Nanobody mutations at the surface of cystatin-B

The surface that this nanobody covers on cystatin-B, a small inhibitor of cysteine proteases, takes in one side of a helix, the neighboring beta strands and a mostly looped stretch beyond them. All the structures and binding outcomes here come from computation, so they are predictions and not measurements.

The target's sequence: MMCGAPSAAQPATAETQNMADQVRSQLEEKENKKFPVFEAVSFRSQVVAGTNYFIKVHVGDEEFVHLRVFQSLPHENKPLTLSNYQTNKAKHDELSYF

The starting binder's sequence: QVKLQESGGGLVQPGESLTLSCAVSVRISSFFAMGWYRQAPGKQREMVASINFIGAAYYLDSVKGRFTVSRDNTKNTVKLQMNSLKPEDTAIYYCNAQRYRGGKPVNYWGQGTQVTVSS

Co-folded model of the target and the binder:
């Protein structure tokens, strides 16, 4: 079994913020833009031989981004990966599987 | 300075249970994964059980259903409940904690505790 269903959305925690911080530079490189405001708001998780996290991040004003961050199994010793993202999201846009 | 200290190992007979405990010198909420590895003589170290910060647990197939990993953020501990122990479970068991710094995983290890299951 390779994939479970994503969890319900949950409020961000300190761990979620730390995870967002670890991939902020990957987003900044892909967008060629700095995000001095980068506050995790909520997240979902999905177990897939590792874990996907779908994180809503407030990036200032009324603008949000959704991140997909992959955490491999611990023994693989791999960095967190920003595997996909969506920009120009609104506060109440639903975190979906993407 | 992160220190991990295992306890609870020992000599038991097949079918018996042990609880391993790992005390951590810093708040365990700073780690994205914590768990237990083991190394038997002449074998490579293998992950036995791991639990991430959302509570998802992963187990080596041969221990699934017999071992349970848990973390207690209040007590700063990670535990491994080992039931129905078999001689094949004989190994040194190591506590592990993993977090990310500078984009790379950083692993912290305890000194290990011996578990011996004799016939």
């Amino acid at each position: 079994m390779m994939c479970g269903a994503p969890s319900a959305a949950q409020p961000a925690t300190a761990e979620t913020q730390n995870m967002a911080d670890q991939v902020r530079s990957q987003l900044e490189e892909k967008e060629n833009k700095k995000f001095p405001v980068f506050e995790a708001v909520s997240f979902r998780s999905q177990v897939v031989a590792g874990t996907n996290y779908f994180i809503k991040v407030h990036v200032g004003d009324e603008e949000f981004v959704h991140l997909r961050v992959f955490q491999s199994l611990p023994h693989e010793n791999k960095p967190l990966t920003l595997s996909n993202y969506q920009t120009n999201k609104a506060k109440h846009d639903e975190l979906s599987y993407f | 300075q992160v220190k991990l200290q295992e306890s609870g190992g020992g000599l038991v007979q097949p079918g018996e249970s042990l609880t391993l405990s790992c005390a951590v010198s810093v708040r365990i909420s700073s780690f994205f994964a914590m768990g237990w590895y083991r190394q038997a003589p002449g074998k490579q170290r293998e992950m036995v059980a791991s639990i991430n910060f959302i509570g998802a647990a992963y187990y080596l197939d041969s221990v699934k259903g017999r071992f349970t990993v848990s973390r207690d953020n209040t007590k700063n501990t990670v535990k491994l409940q080992m039931n129905s122990l078999k001689p094949e479970d004989t190994a040194i068991y190591y506590c592990n904690a993993q977090r990310y710094r500078g984009g790379k995983p950083v692993n912290y290890w305890g000194q290990g505790t011996q578990v011996t299951v004799s016939s």

Residues are numbered sequentially along each chain, without an antibody numbering scheme. The binder meets the target through its three variable loops, CDR1, CDR2 and CDR3, and part of its framework. Each trial mutates the best design so far, initially the starting binder, and is compared with it.

Will the target be bound less tightly after Y100R? Yes, less tightly, the prediction says. The binder's Tyr100, in CDR3, rests against the target's Gln22, Pro79 and Leu80, and its backbone hydrogen bonds to Gln22. With arginine, the complex cannot be modeled with confidence. A flexible, charged chain is probably a poor substitute for a ring on this partly nonpolar patch. The mutation is dropped.

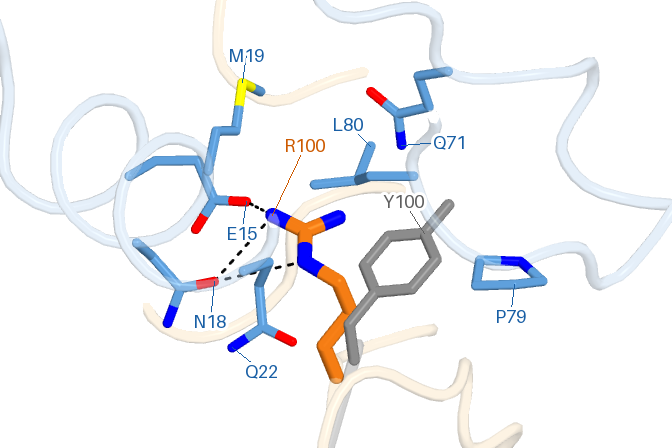
Y100R near the target's Gln22, Pro79 and Leu80, with the old side chain in gray, the new one in orange and target residues in blue. Here and below, any dashes link polar atoms that lie close in one sampled model; some don't hold up in repeat predictions, and the text doesn't count them.

Is the interaction likely to be reinforced by A33T and I54P together? Yes, likely reinforced. In CDR1, the binder's Thr33 keeps alanine's contact with the target's Pro74 and adds a hydrogen bond to Gln71. In CDR2, Pro54 lies against the target's Phe43 and Tyr53, as isoleucine does, and may stiffen the loop. The backbone of the binder's Gly102 and Gly103 also gains hydrogen bonds, to the target's Gln22 and Leu80 respectively. Neither mutation can be credited alone, and both are carried forward.

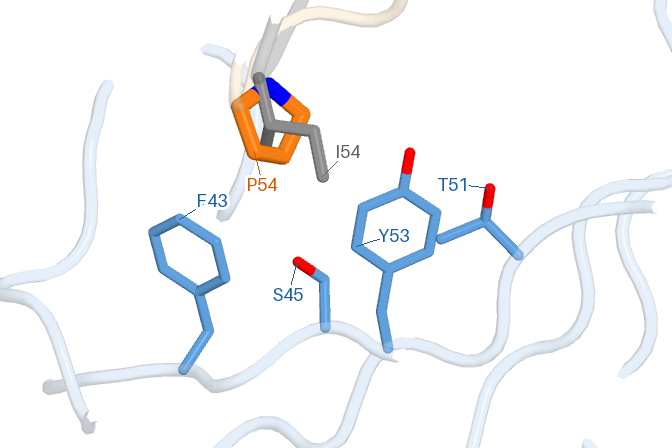
I54P beside the target's Phe43 and Tyr53.

Tighter or looser binding after Q98S? Much looser, by prediction. The binder's Gln98, in CDR3, leans on the target's Pro74 and hydrogen bonds to its backbone and to Asn77. Serine makes no lasting contact, presumably because it is too short, and the binder's Gly103 loses its backbone bond to the target's Leu80. Glutamine stays.

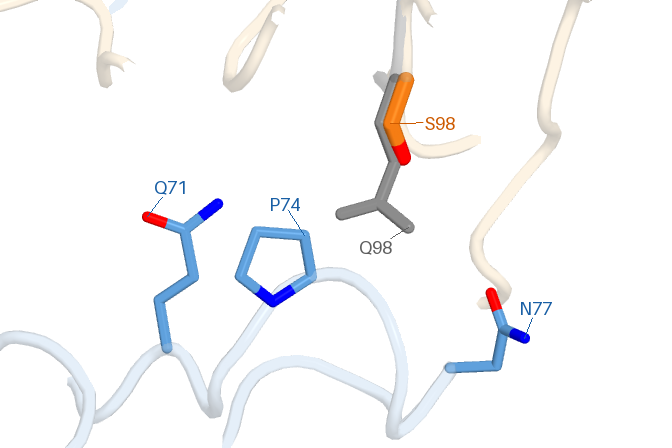
Q98S with the target's Gln71, Pro74 and Asn77.

Could you say whether the binder is predicted to attach better after T33Y? No, about as before. Tyrosine gives up threonine's hydrogen bond to the target's Gln71 for one to the backbone of Ser72, and spreads over Gln71, Leu73 and Pro74. Meanwhile the binder's Met47 loses touch with the target's His75, and its Gln98 stops packing against Pro74. Gains and losses seem to cancel, and Thr33 remains.

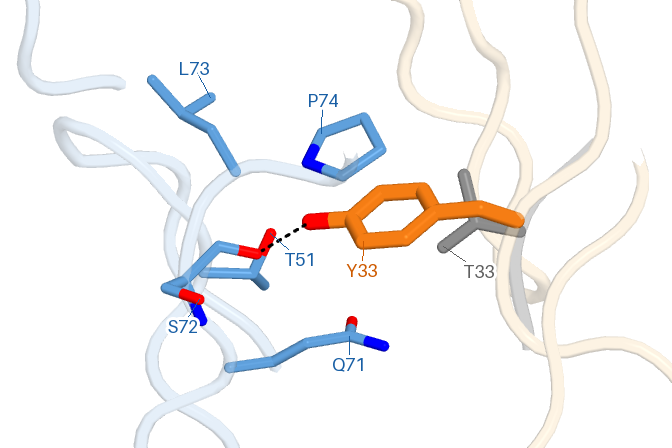
T33Y among the target's Gln71, Ser72, Leu73 and Pro74.

Will the target be bound less tightly after P54L and G102N? No, about equally tightly in the model. The binder's Leu54 touches the target's Phe43 but not Tyr53. In CDR3, Asn102 keeps glycine's hydrogen bond to the target's Gln22, which uses the backbone and so needs no particular side chain. Neither mutation is kept.

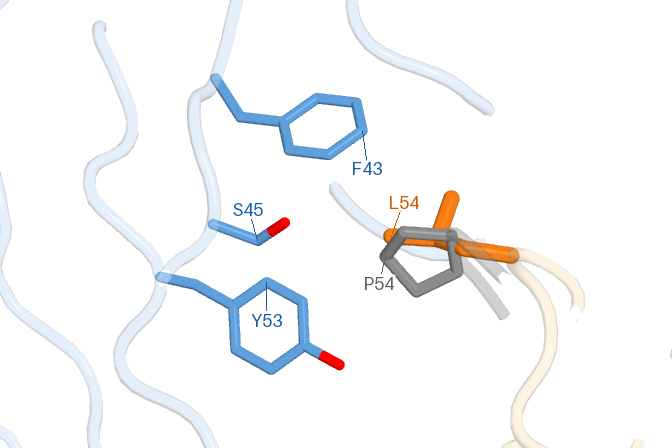
P54L with the target's Phe43, Ser45 and Tyr53.

Is the interaction likely to be reinforced by S29V with P54L? No, likely left as is. In CDR1, the binder's Ser29 only grazes the target's Glu15, and valine finds no regular partner. Leu54 again keeps only the contact with the target's Phe43. The binder's Phe31 gains the target's Ala14 while its Phe32 leaves Asn18 and Met19, apparently an even trade. The pair is set aside.

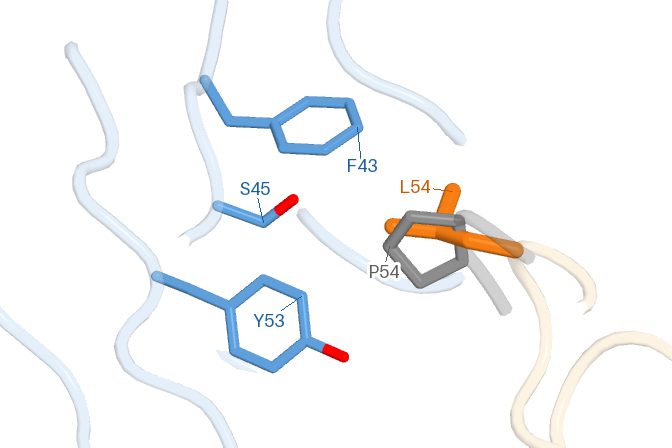
P54L next to the target's Phe43 and Tyr53.

Tighter or looser binding after P105T? Far looser, as computed. The binder's Pro105, in CDR3, sits against the target's Asn77 and Lys78, and the threonine variant yields no reliable model of the complex. Proline's ring restricts the backbone, so it may hold this glycine-containing loop in a shape that fits. Proline stays.

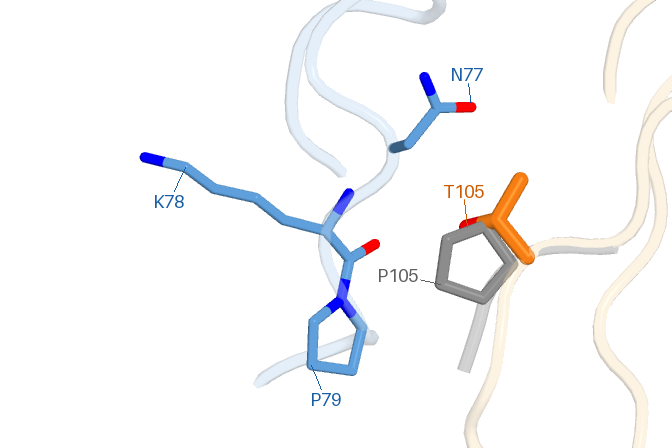
P105T by the target's Asn77, Lys78 and Pro79.

Is the binder expected to attach better after Y100G and R101S? No, less well. In the best design so far, the binder's Tyr100 contacts the target's Gln22, Gln71 and Leu80 and hydrogen bonds to Gln71, whereas glycine merely brushes Asn18 and Gln22. Ser101 makes a backbone bond to the target's Gln22, which Arg101 hardly reaches, but the binder's Gly102 and Gly103 lose theirs to Gln22 and Leu80 respectively. The missing ring is a plausible cause, though this trial does not isolate it. Both mutations are dropped.

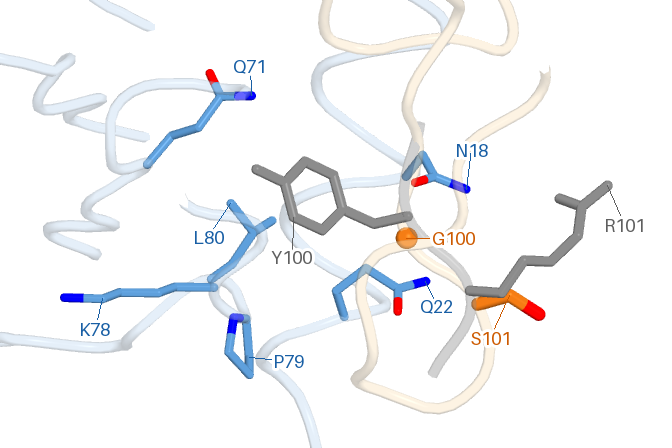
Y100G and R101S near the target's Asn18, Gln22, Gln71 and Leu80.

Will the target be bound less tightly after P105V? Yes, that is the prediction. Valine still touches the target's Asn77 and Lys78, yet backbone hydrogen bonds disappear from the binder's Tyr100 and Gly102 to the target's Gln22, and from Gly103 to Leu80. As with threonine, this suggests that proline matters for the loop's shape, and it is retained.

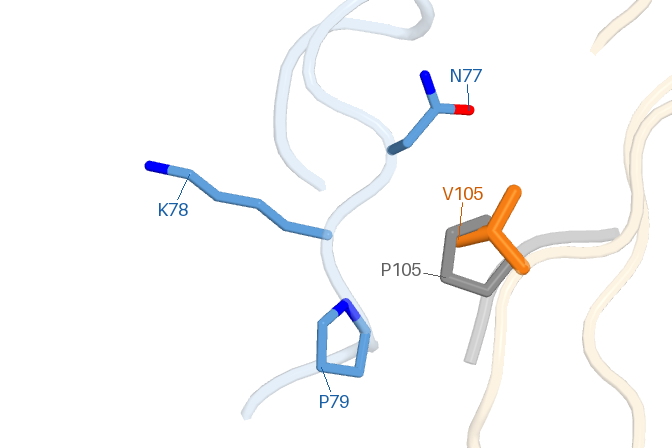
P105V alongside the target's Asn77 and Lys78.

Is the interaction likely to be reinforced by Y100M? No, likely undermined. Methionine keeps contact with the target's Gln22 and Leu80 but loses Gln71, and the binder's Gly102 and Gly103 again shed backbone bonds. Nonpolar bulk seems insufficient here without tyrosine's rigid ring and hydroxyl. Tyr100 stays.

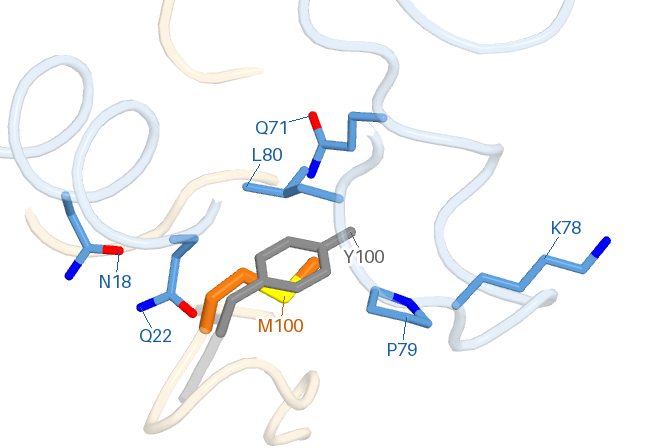
Y100M among the target's Gln22, Gln71 and Leu80.

Tighter or looser binding after P54F? Looser, according to the model. Phenylalanine keeps proline's contacts with the target's Phe43 and Tyr53 and adds Ser45, but the binder's Asn52 loses its hydrogen bond to the target's Thr51. That bond also goes in the P54L and G102N variant without a clear penalty, so the contacts do not fully explain the result. The ring may simply be too bulky, and it is not kept.

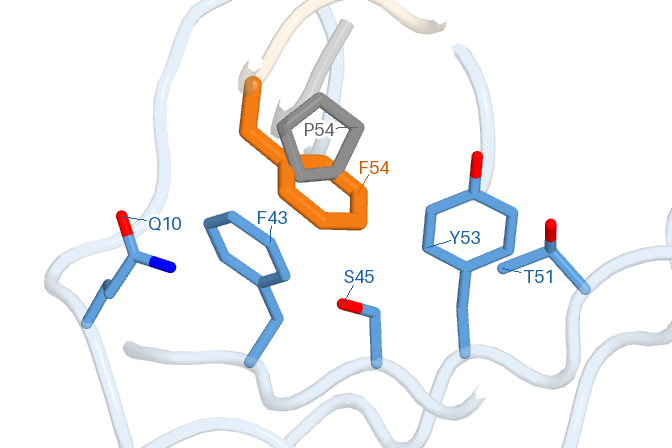
P54F with the target's Phe43, Ser45, Thr51 and Tyr53.

Is the binder predicted to attach better after P54S and Y100I? No, far less well. No dependable arrangement of the complex emerges. Serine offers little nonpolar surface to the target's Phe43 and Tyr53, and isoleucine cannot make tyrosine's side-chain hydrogen bond to Gln71. Either or both could be responsible, and both are discarded.

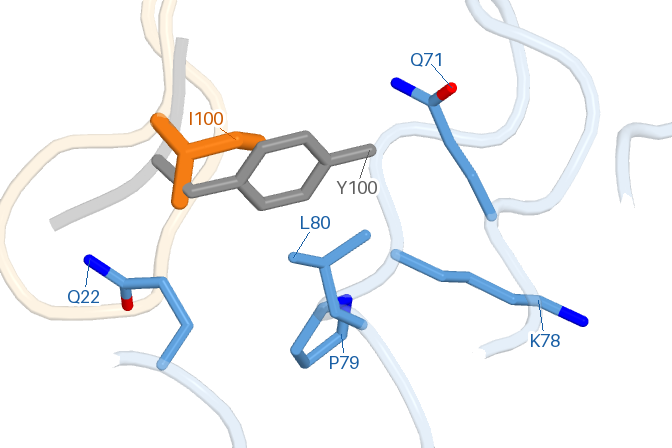
Y100I near the target's Gln22, Gln71 and Leu80.

Will the target be bound less tightly after S29F and F32L? No, more tightly, by prediction. Neither new CDR1 side chain holds a consistent contact, although the binder's Phe32 previously lies against the target's Asn18, Met19 and Leu80. Their neighbors gain instead: the binder's Ser30 touches and hydrogen bonds to the target's Glu15, and Phe31 meets Ala14. The pair may reseat the loop along the helix. Both mutations join the best design so far.

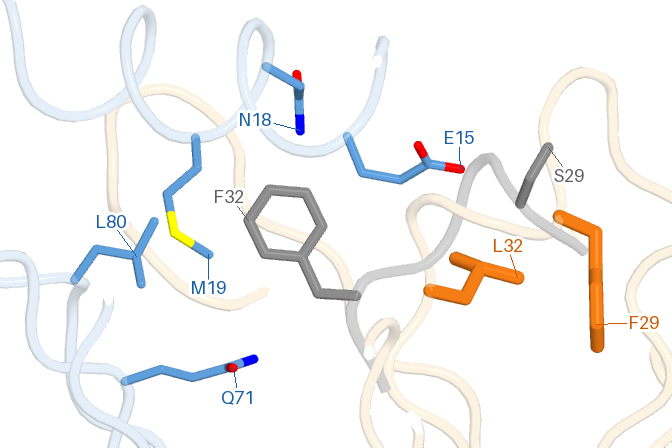
S29F and F32L with the target's Glu15, Asn18, Met19 and Leu80.

Is the interaction likely to be reinforced by F53Y and G103Y? No, likely badly undermined. The binder's Phe53, in CDR2, nestles among the target's Glu15, Met19, Phe43 and Tyr53, while the backbone of its Gly103 hydrogen bonds to Gln22 and Leu80. The mutant cannot be placed on the target with confidence. An added hydroxyl may crowd the first site, or a large ring may distort CDR3 at the second. Neither is kept.

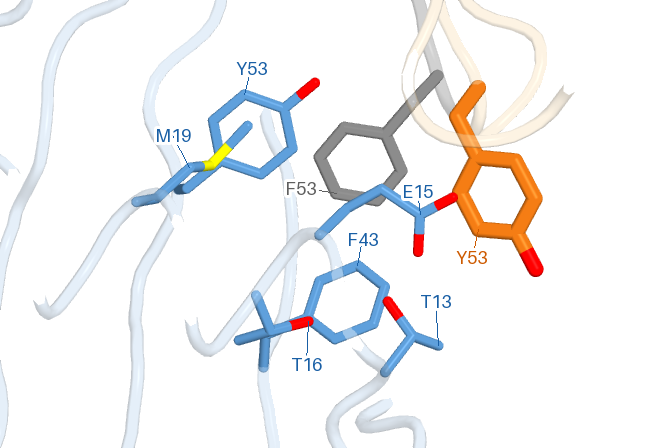
F53Y among the target's Glu15, Met19, Phe43 and Tyr53.

Tighter or looser binding after Y58S? Neither, really, in the prediction. The binder's Tyr58, in CDR2, by now rests only on the target's Leu73, which serine scarcely reaches. That contact appears to add little, but removing it brings no gain, so tyrosine remains.

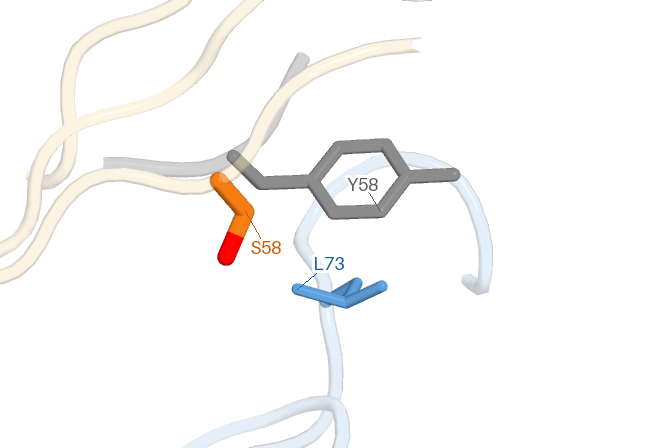
Y58S beside the target's Leu73.

Could you say whether the binder is expected to attach better after A56I? Yes, it is. The binder's Ala56, in CDR2, only skims the target's Val47 and Thr51. Isoleucine reaches far enough to pack against Val47, a hydrophobic pairing that probably fills spare room over the strand. The binder's Tyr100 also picks up a hydrogen bond to the target's Gln71 again. Ile56 is carried forward.

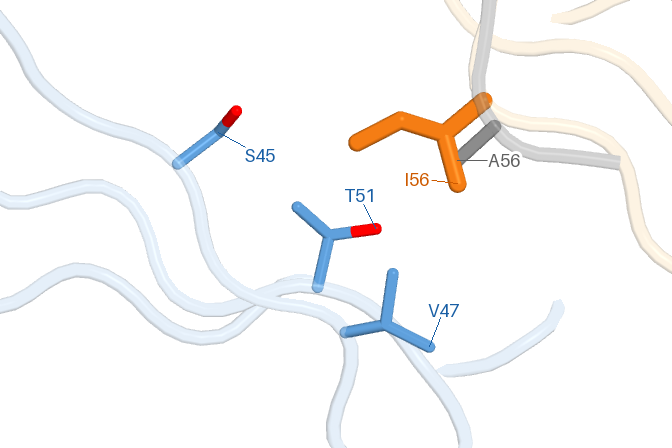
A56I with the target's Ser45, Val47 and Thr51.

Will the target be bound less tightly after F29S and G102D? Yes, less tightly, as modeled. The binder's Asp102 preserves the backbone bond to the target's Gln22. With serine back at position 29, faintly touching the target's Glu15, the binder's Ser30 loses Glu15 and its Phe31 loses Ala14, while Leu32 moves onto Glu15 and Met19. This hints that Phe29 positions CDR1 indirectly. The pair is dropped.

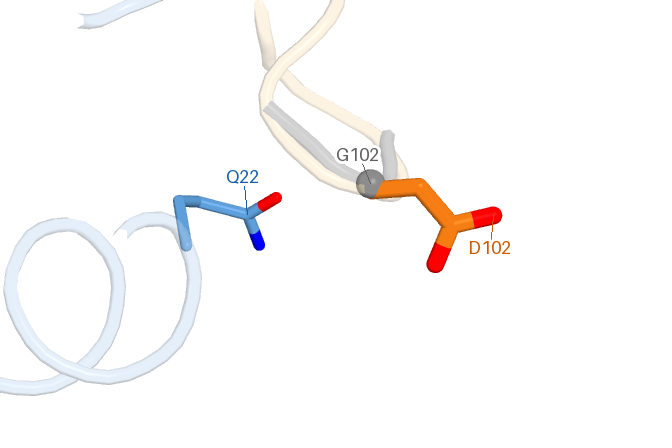
G102D near the target's Gln22.

Is the interaction likely to be reinforced by R99G and G102D? No, likely left as is. Neither arginine nor glycine at the binder's position 99, in CDR3, keeps a contact with the target, and Asp102 again holds the backbone bond to the target's Gln22. Aspartate thus seems tolerated, which points toward F29S as the cause of the previous loss without proving it. Neither mutation is adopted.

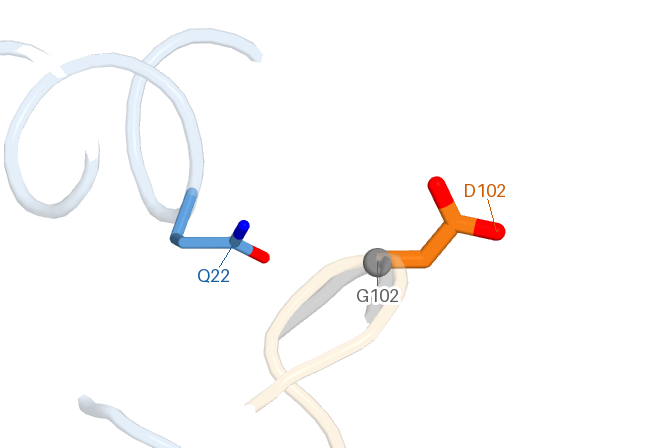
G102D with the target's Gln22.

Tighter or looser binding after P105V, this time on the current best design? Looser, the prediction says. Valine touches the target's Pro79 as well as Asn77 and Lys78, but the binder's Gly103 once more loses its backbone bond to the target's Leu80. Extra contact apparently cannot replace proline's hold on the loop, so Pro105 stays.

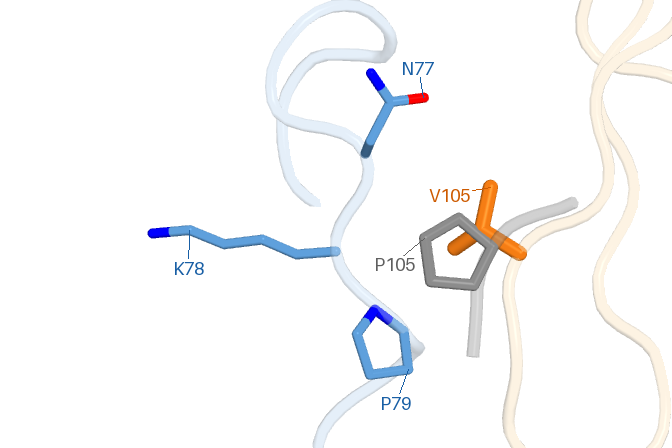
P105V against the target's Asn77, Lys78 and Pro79.

The best design overall carries S29F, F32L, A33T, I54P and A56I. It is predicted to bind far better than the starting nanobody, with moderate confidence in the modeled interface.

Its sequence: QVKLQESGGGLVQPGESLTLSCAVSVRIFSFLTMGWYRQAPGKQREMVASINFPGIAYYLDSVKGRFTVSRDNTKNTVKLQMNSLKPEDTAIYYCNAQRYRGGKPVNYWGQGTQVTVSS

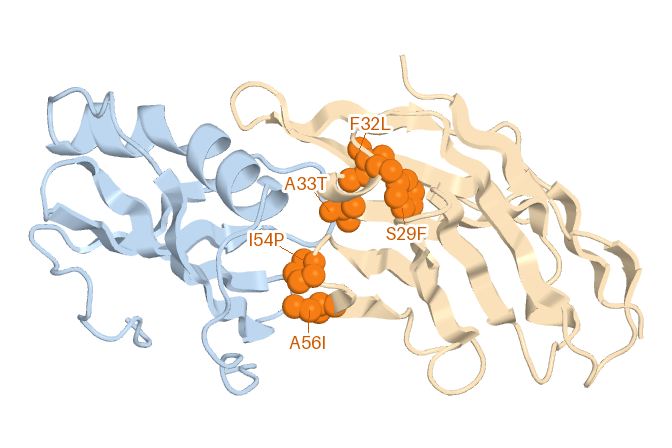
The whole final complex, with the target in pale blue, the binder in pale orange and the side chains that differ from the start as orange spheres.

What does this target want from a binder? In CDR3, the predictions favor a long polar glutamine at 98 to reach the target's Pro74 and Asn77, tyrosine at 100 against Gln22, Gln71 and Leu80, and proline at 105, which seems to keep the backbone of Gly103 bonded to Leu80. In CDR2, they favor isoleucine at 56 against the target's Val47 and a modestly sized nonpolar residue at 54, alongside the retained Asn52 and Phe53. In CDR1, they favor Phe29 with Leu32, which appear to bring Ser30 and Phe31 onto the target's helix, while threonine and tyrosine do about equally well at 33.

Binder positions 58, 99 and 102 look more forgiving. The predictions argue against shortening Gln98, replacing Tyr100 or Pro105, putting phenylalanine at 54, or combining tyrosines at 53 and 103. A side chain that touches more of the target is not always favored, particularly when hydrogen bonds nearby are lost.